The target is an mRNA interferase from Pseudomonadota.

Target sequence: MVEVIQRGEIWVANLNPPRGQEIGKIRPVLVFQDNALTAIGTPMIIILPMTTQVYPSFKQWRITVTARNRLLRDCQVIVDQPRTLDRSRFGEGPLATLSTAEMEAVEHAFLGVCGMFHYAIHPR

Starting minibinder sequence: SIEEEIKALKAKIEKDIEKYSPSDKRIFNKALDYIMENAKNPEQALLGLKLLQDVIDIVRPINQ

Backbone model:
Amino acid sequence: MVEVIQRGEIWVANLNPPRGQEIGKIRPVLVFQDNALTAIGTPMIIILPMTTQVYPSFKQWRITVTARNRLLRDCQVIVDQPRTLDRSRFGEGPLATLSTAEMEAVEHAFLGVCGMFHYAIHPR
Amino acid sequence: SIEEEIKALKAKIEKDIEKYSPSDKRIFNKALDYIMENAKNPEQALLGLKLLQDVIDIVRPINQ
Repeated sequence: MVEVIQRGEIWVANLNPPRGQEIGKIRPVLVFQDNALTAIGTPMIIILPMTTQVYPSFKQWRITVTARNRLLRDCQVIVDQPRTLDRSRFGEGPLATLSTAEMEAVEHAFLGVCGMFHYAIHPR
Repeated sequence: SIEEEIKALKAKIEKDIEKYSPSDKRIFNKALDYIMENAKNPEQALLGLKLLQDVIDIVRPINQ
């Protein structure tokens, strides 16, 4: 049985679409979907993909998560590529969980890339 | 050669996967099979295998 998938957790996931011809897309992903929505059994879960390729020139839309727990290398959250994934695409997780500060950074960046600055409630 | 690299990396991945739980092995093996069955050319296959190996390398097996 898959463990309960919760917001803020990093899981390994299969990003290959069932209909697509994309190849080799297994990635760590950050679960971004609200827990209440997940709990009612939505068929898809909103995630942000992550990369192990840490590029300084991408800092404005990437949040670095340091290695911890089952995640053995630093990764970056890619906030401008949100996806939805069927629950069957998740491996055994969580690999790690973001801190509150890390999640706030992800949330702030996500609101920015979506043009939703007026919803940012955190003082600068 | 690229064919030799593909064969060697596939074998390494198959061996490395054995350390993982049944759930993780299922996901990794599915990805491996998908790459081998759907790559359009050796370059795509090798890239897919390298990316799969990278993910395997960053995931600690449970209870290790």

All structures and binding effects described here are computed predictions, not measurements.

## Variant 1: R60N

R60N, in the binder's C-terminal loop, weakens the modelled interaction relative to the starting design, our first baseline. Arg60 lies against target Arg70 and Leu72 and hydrogen-bonds to Arg70 and the backbone of Asn69. The shorter asparagine may lack the reach for this site, but the variant cannot be placed reliably on the target, so its contacts are unknown.

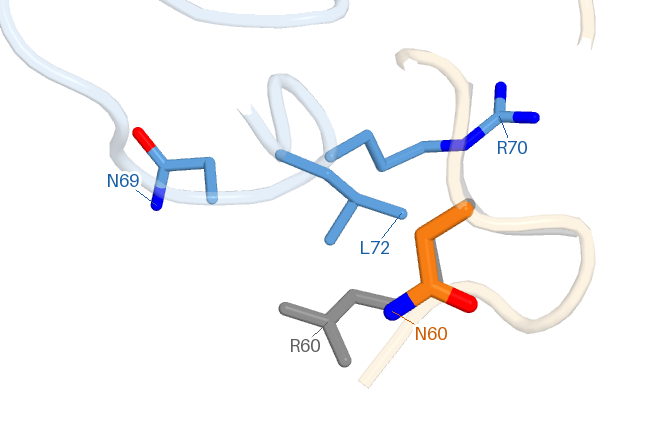
R60N beside target Asn69, Arg70 and Leu72, with the old side chain gray, the new one orange and target residues blue. Dashes in these pictures mark polar contacts in a single prediction; only those that persist from model to model count as bonds in the text.

## Variant 2: V55E

With V55E in helix 3, the modelled interaction is essentially unchanged. Glutamate rests on target Ile26 as valine did, presumably through the nonpolar stem of its side chain. Binder Ile27 gains packing with target Val12 and Ala13, while binder Ser21 loses its hydrogen bond to target Glu92. The baseline keeps valine.

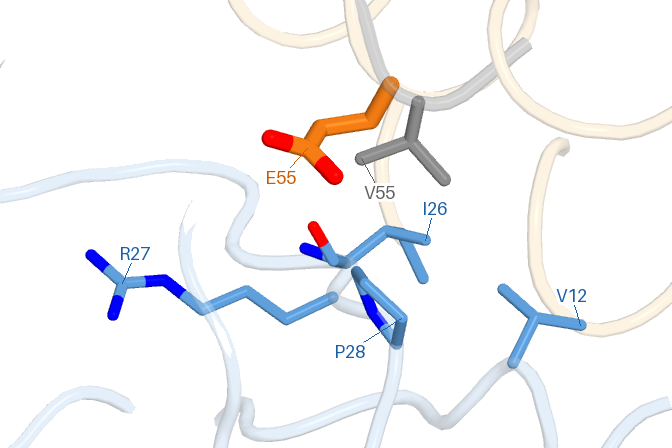
V55E with target Val12, Ile26, Arg27 and Pro28.

## Variant 3: Q44I and V55I

Combining Q44I and V55I, both in helix 3, makes the modelled interaction weaker. In the baseline, Gln44 meets target Ile23 and Val55 meets target Ile26. The variant yields no trustworthy arrangement of the complex, so contacts cannot explain the loss, and neither mutation can be singled out.

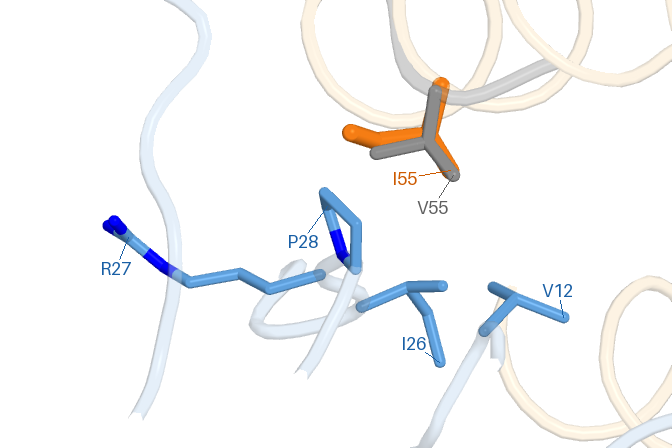
V55I near target Val12, Ile26, Arg27 and Pro28.

## Variant 4: L51E

The modelled interaction becomes much stronger with L51E in helix 3, and this variant becomes the baseline. Leucine only grazes target Arg27, glutamate only grazes target Ile23, and binder Ser21 loses its hydrogen bond to target Glu92. These contacts do not explain the gain. One possibility is that a negative charge suits the neighborhood of the target's basic Lys25 and Arg27.

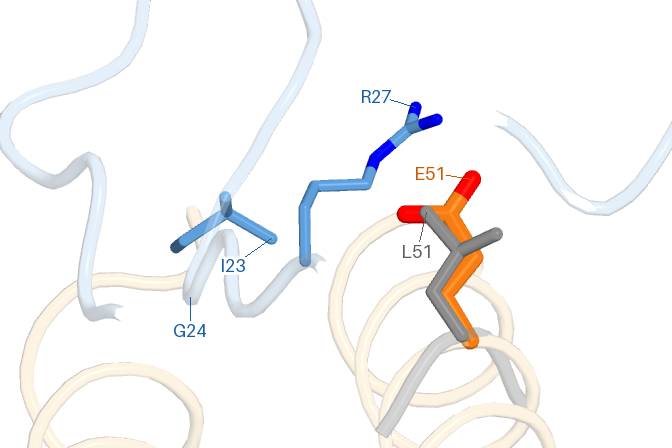
L51E with target Ile23, Gly24 and Arg27.

## Variant 5: I58A

I58A, near the end of helix 3, leaves the modelled interaction about where it was. Alanine gives up packing against target Pro28 and Thr52, but keeps the contact with Arg73 and the main-chain hydrogen bond with Leu72. This suggests that backbone placement matters more here than side-chain bulk. Ile58 stays in the baseline.

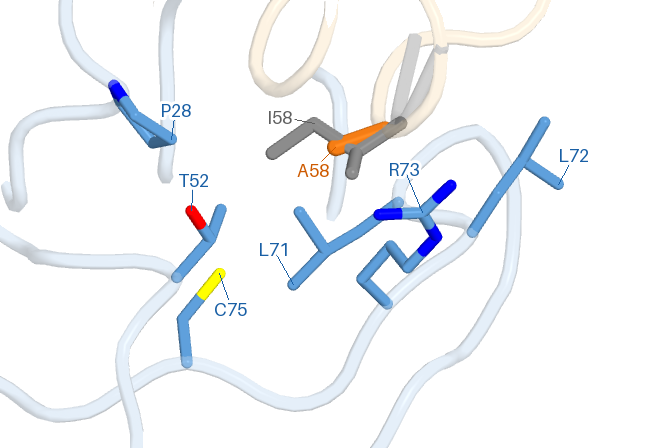
I58A among target Pro28, Thr52, Leu72 and Arg73.

## Variant 6: I62D

Introducing I62D into the C-terminal loop weakens the modelled interaction. Isoleucine lies against target Arg70 and Glu92, whereas aspartate forms a salt bridge with Arg70 and loses that packing. Farther away, binder Arg26 loses a hydrogen bond to the backbone of target Ser88. The new charge pair apparently does not repay what is given up.

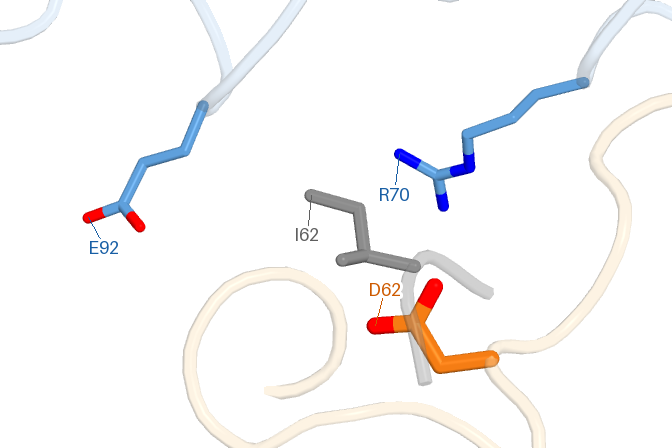
I62D beside target Arg70 and Glu92.

## Variant 7: D57V and R60Y

Together, D57V in helix 3 and R60Y in the following loop make the modelled interaction much weaker. Position 57 only brushes target Leu72, before and after. Tyr60 preserves the contacts with target Arg70 and Leu72 but lacks arginine's hydrogen bond to the Asn69 backbone. That bond may matter, although removing the charge of binder Asp57 could also contribute.

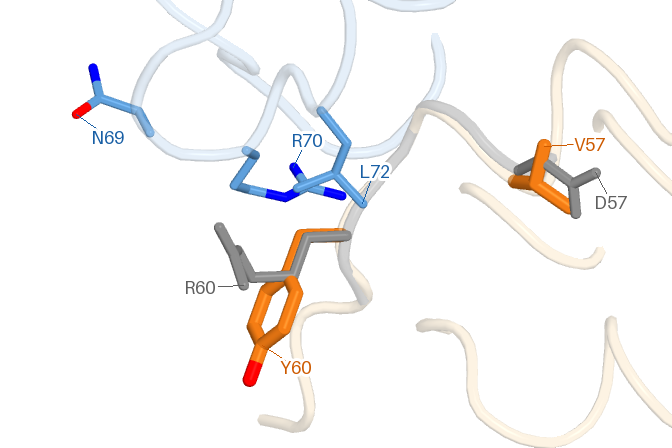
R60Y and D57V with target Asn69, Arg70 and Leu72.

## Variant 8: I62E

The loop mutation I62E gives a weaker modelled interaction. Longer than aspartate, glutamate keeps the packing against target Arg70 and Glu92 while forming a salt bridge with Arg70. However, its charge sits close to target Glu3 and Glu92. Both acids fall short of isoleucine, which suggests that this patch of mixed charge is better covered by a nonpolar side chain.

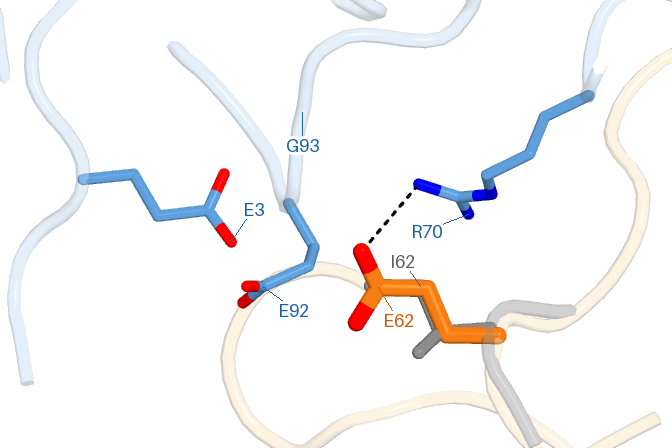
I62E near target Glu3, Arg70 and Glu92.

## Variant 9: R26T and E51V

The modelled interaction weakens sharply when R26T in helix 2 accompanies E51V in helix 3. Arg26 hydrogen-bonds to the backbone of target Ser88 and Phe90, while the short threonine makes no lasting contact. Val51 just skims target Glu22 and Arg27. Given variant 4, losing Glu51 probably accounts for some of the drop, but the two effects are not separated.

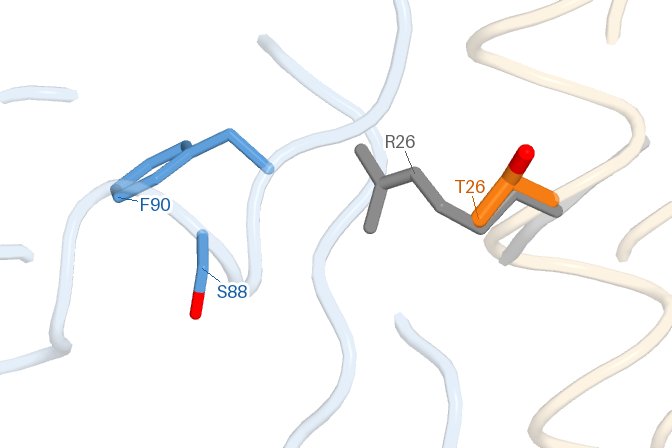
R26T with target Ser88 and Phe90.

## Variant 10: D24G and K30E

Pairing D24G with K30E, both in helix 2, makes the modelled interaction much stronger, and both join the baseline. Glycine gives up Asp24's salt bridge with target Arg70 and its hydrogen bond to the backbone of target Glu92. In exchange, the preceding binder loop engages Glu92: Tyr20 packs against it, and Ser21 hydrogen-bonds to it through backbone and side chain.

Removing the aspartate plausibly makes room for this arrangement and takes a negative charge away from an acidic neighbor. Position 30 has only marginal contact with target Asn14 either way, though its charge reversal may also count.

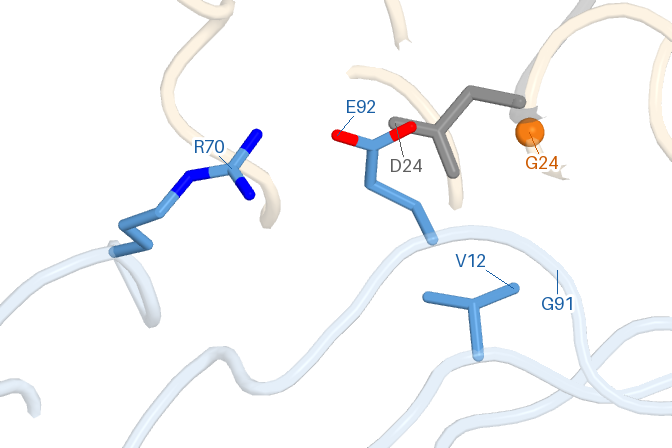
D24G among target Val12, Arg70, Gly91 and Glu92.

## Variant 11: E30S

E30S in helix 2 makes no appreciable difference to the modelled interaction and is not retained. The faint contact with target Asn14 disappears. Glutamate itself thus seems dispensable, which points toward D24G as the source of the previous gain, although a benefit from removing binder Lys30 remains possible.

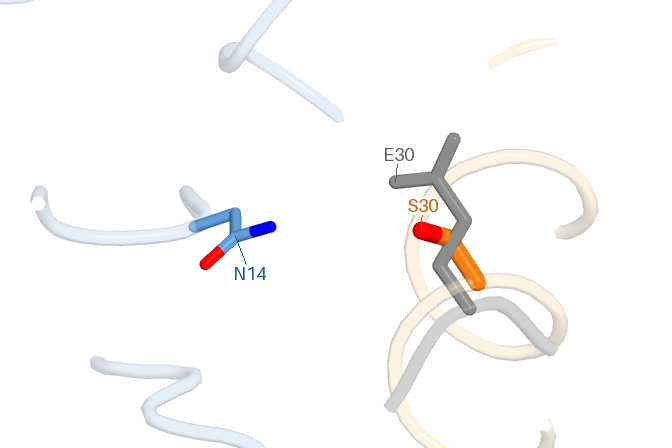
E30S beside target Asn14.

## Variant 12: G24Q

A much weaker modelled interaction follows from G24Q, early in helix 2. Glutamine packs against target Glu92 and hydrogen-bonds to its backbone, where glycine hardly made contact. Yet Glu92 loses its packing with binder Tyr20 and its bond to the backbone of binder Ser21, and binder Ser23 no longer bonds to target Gly91. The added side chain appears to cost its neighbors more than it contributes.

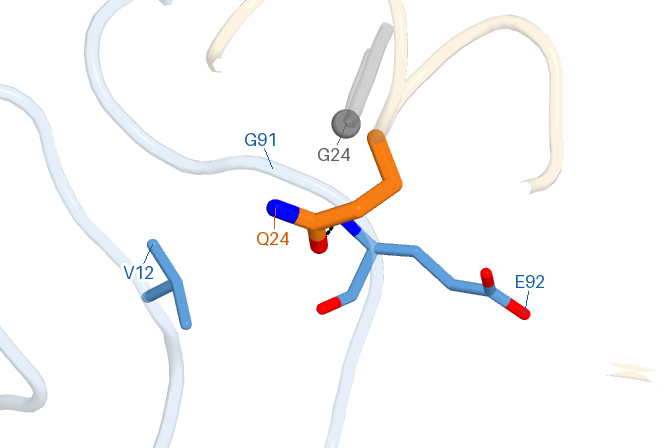
G24Q with target Val12, Gly91 and Glu92.

## Variant 13: Y20L and R26M

Y20L, in the loop before helix 2, and R26M, within that helix, together weaken the modelled interaction. Leucine still lies against target Glu92, but methionine cannot donate arginine's hydrogen bonds to the backbone of target Ser88 and Phe90. Binder Val59 also loses contact with Glu92. The lost bonds, the missing aromatic ring or both could be responsible.

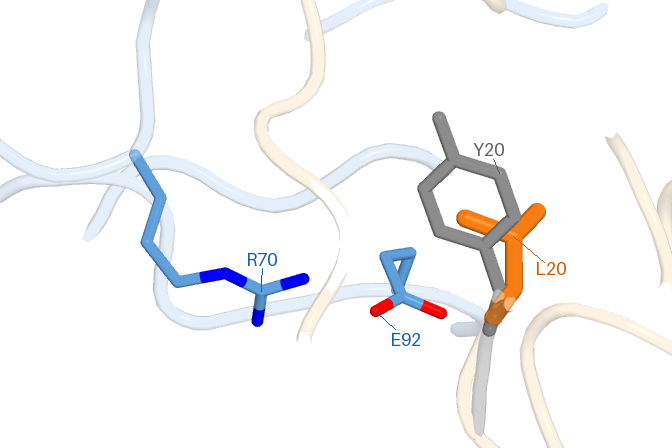
Y20L near target Arg70 and Glu92.

## Variant 14: A31G

A31G in helix 2 strengthens the modelled interaction and is carried into the baseline. Without its methyl group, the residue scarcely reaches target Ile26, but binder Glu30 gains a hydrogen bond to target Asn14 and binder Ile58 gains packing with target Leu71. Binder Arg26 loses its bond to target Phe90. Glycine usually destabilizes a helix, but here it may let the surfaces settle into a better fit.

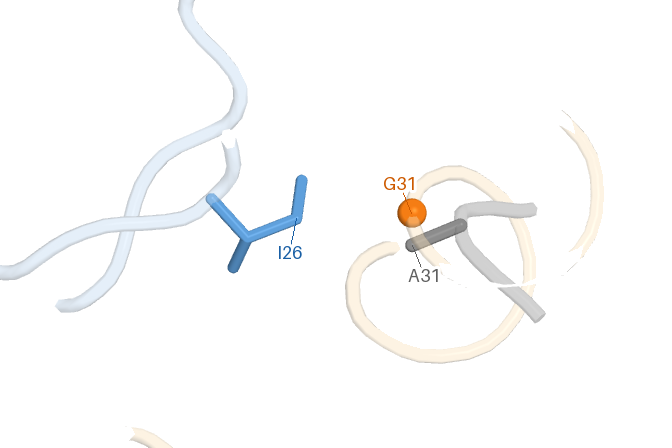
A31G beside target Ile26.

## Variant 15: R26M

Made alone, R26M in helix 2 leaves the modelled interaction about level, and the baseline keeps arginine. The hydrogen bond to the backbone of target Ser88 gives way to a glancing contact, so it seems to contribute little. This casts suspicion on Y20L in variant 13, with the caveat that Arg26 then also had a bond to target Phe90 to lose.

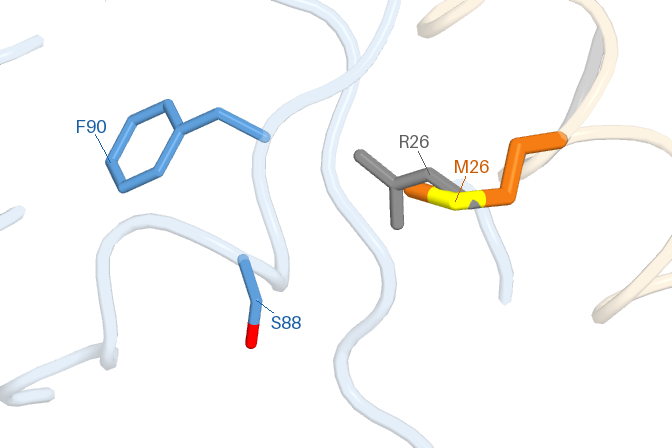
R26M with target Ser88 and Phe90.

## Variant 16: G24L

The modelled interaction gets weaker with G24L in helix 2. Leucine adds packing against target Val12 and Glu92, but Glu92 again loses binder Tyr20 and the backbone bond from binder Ser21. Since polar glutamine and nonpolar leucine disrupt these same contacts, size is the likely problem.

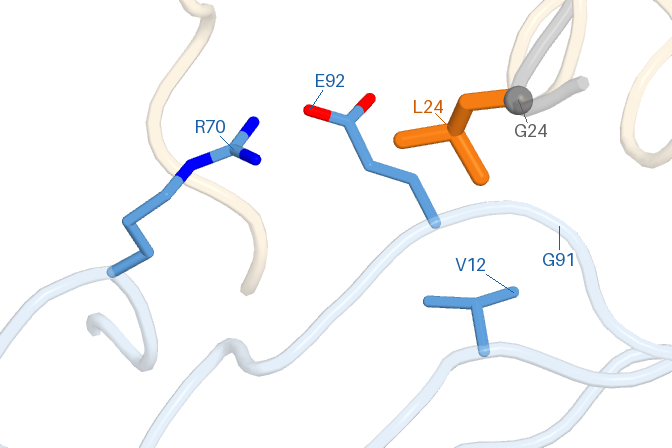
G24L among target Val12, Arg70, Gly91 and Glu92.

## Variant 17: Y20E and E51Q

With Y20E in the loop and E51Q in helix 3, the modelled interaction is much weaker. In the current baseline, Glu51 forms a salt bridge with target Lys25; neutral glutamine instead hydrogen-bonds to target Arg27. Glu20 loses tyrosine's packing against target Glu92, perhaps through charge repulsion, and the backbone bond from binder Ser21 goes too. Either mutation could carry much of the cost.

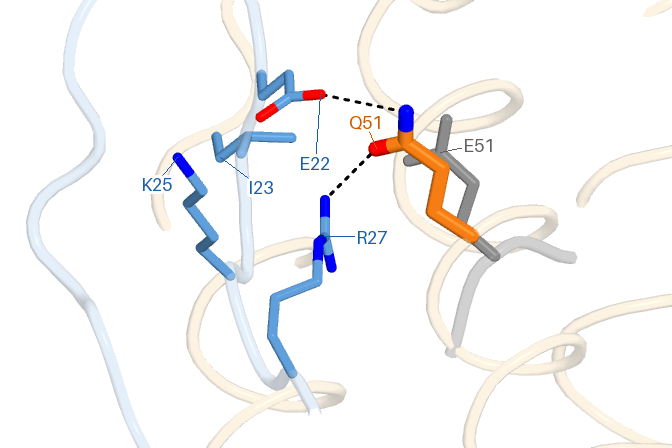
E51Q near target Glu22, Ile23, Lys25 and Arg27.

## Variant 18: G24Q and D57L

G24Q in helix 2 plus D57L in helix 3 greatly weakens the modelled interaction. Gln24 contacts target Val12 and Glu92, while binder Tyr20, Ser21 and Ser23 suffer the same losses as in variant 12. Position 57 remains at the fringe of target Leu72. G24Q alone was very costly on an earlier baseline and could explain this result, leaving the effect of D57L unresolved.

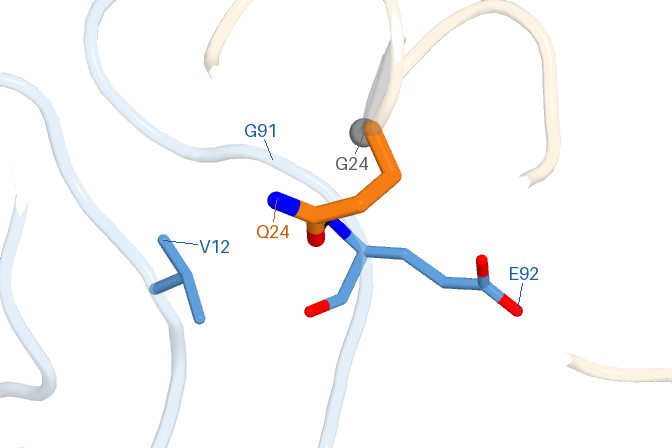
G24Q beside target Val12, Gly91 and Glu92.

## What this target wants from a binder

The best design overall is variant 14, which carries D24G, K30E, A31G and L51E. Its modelled interaction is much stronger than that of the starting design, and its interface is predicted with confidence.

Final sequence: SIEEEIKALKAKIEKDIEKYSPSGKRIFNEGLDYIMENAKNPEQALLGLKELQDVIDIVRPINQ

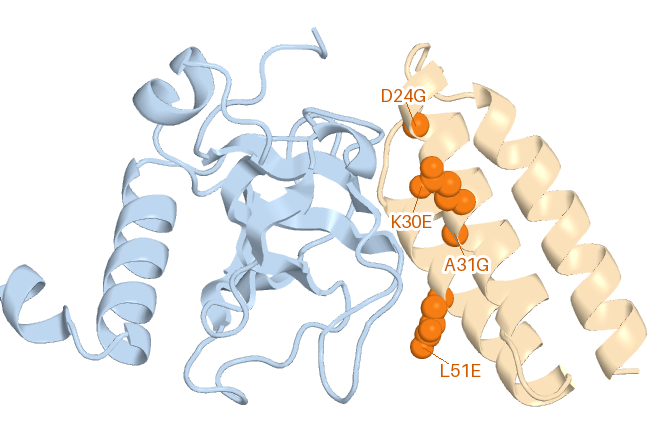
The whole final complex, with the target pale blue, the binder pale orange and side chains that differ from the start as orange spheres.

The predictions favor glutamate at binder position 51, near target Lys25 and Arg27, and glycine at positions 24 and 31 of helix 2. Gly24 appears to leave room for binder Tyr20, Ser21 and Ser23 to engage the target loop at Gly91 and Glu92. Nearby, binder Ile27, Phe28, Leu52 and Val55 form a nonpolar cluster around target Ile26, although only position 55 is varied here.

At the C-terminal end, the predictions favor arginine at position 60, lying along the target loop from Asn69 to Leu72, and isoleucine over an acid at position 62. The single mutations R26M, E30S, V55E and I58A are tolerated on their respective baselines.

The changes to avoid, as modelled, are added bulk at position 24, asparagine at 60, negative charge at 62 and loss of the acid at 51. Replacing Tyr20 also looks unfavorable, though that evidence comes only from paired mutations.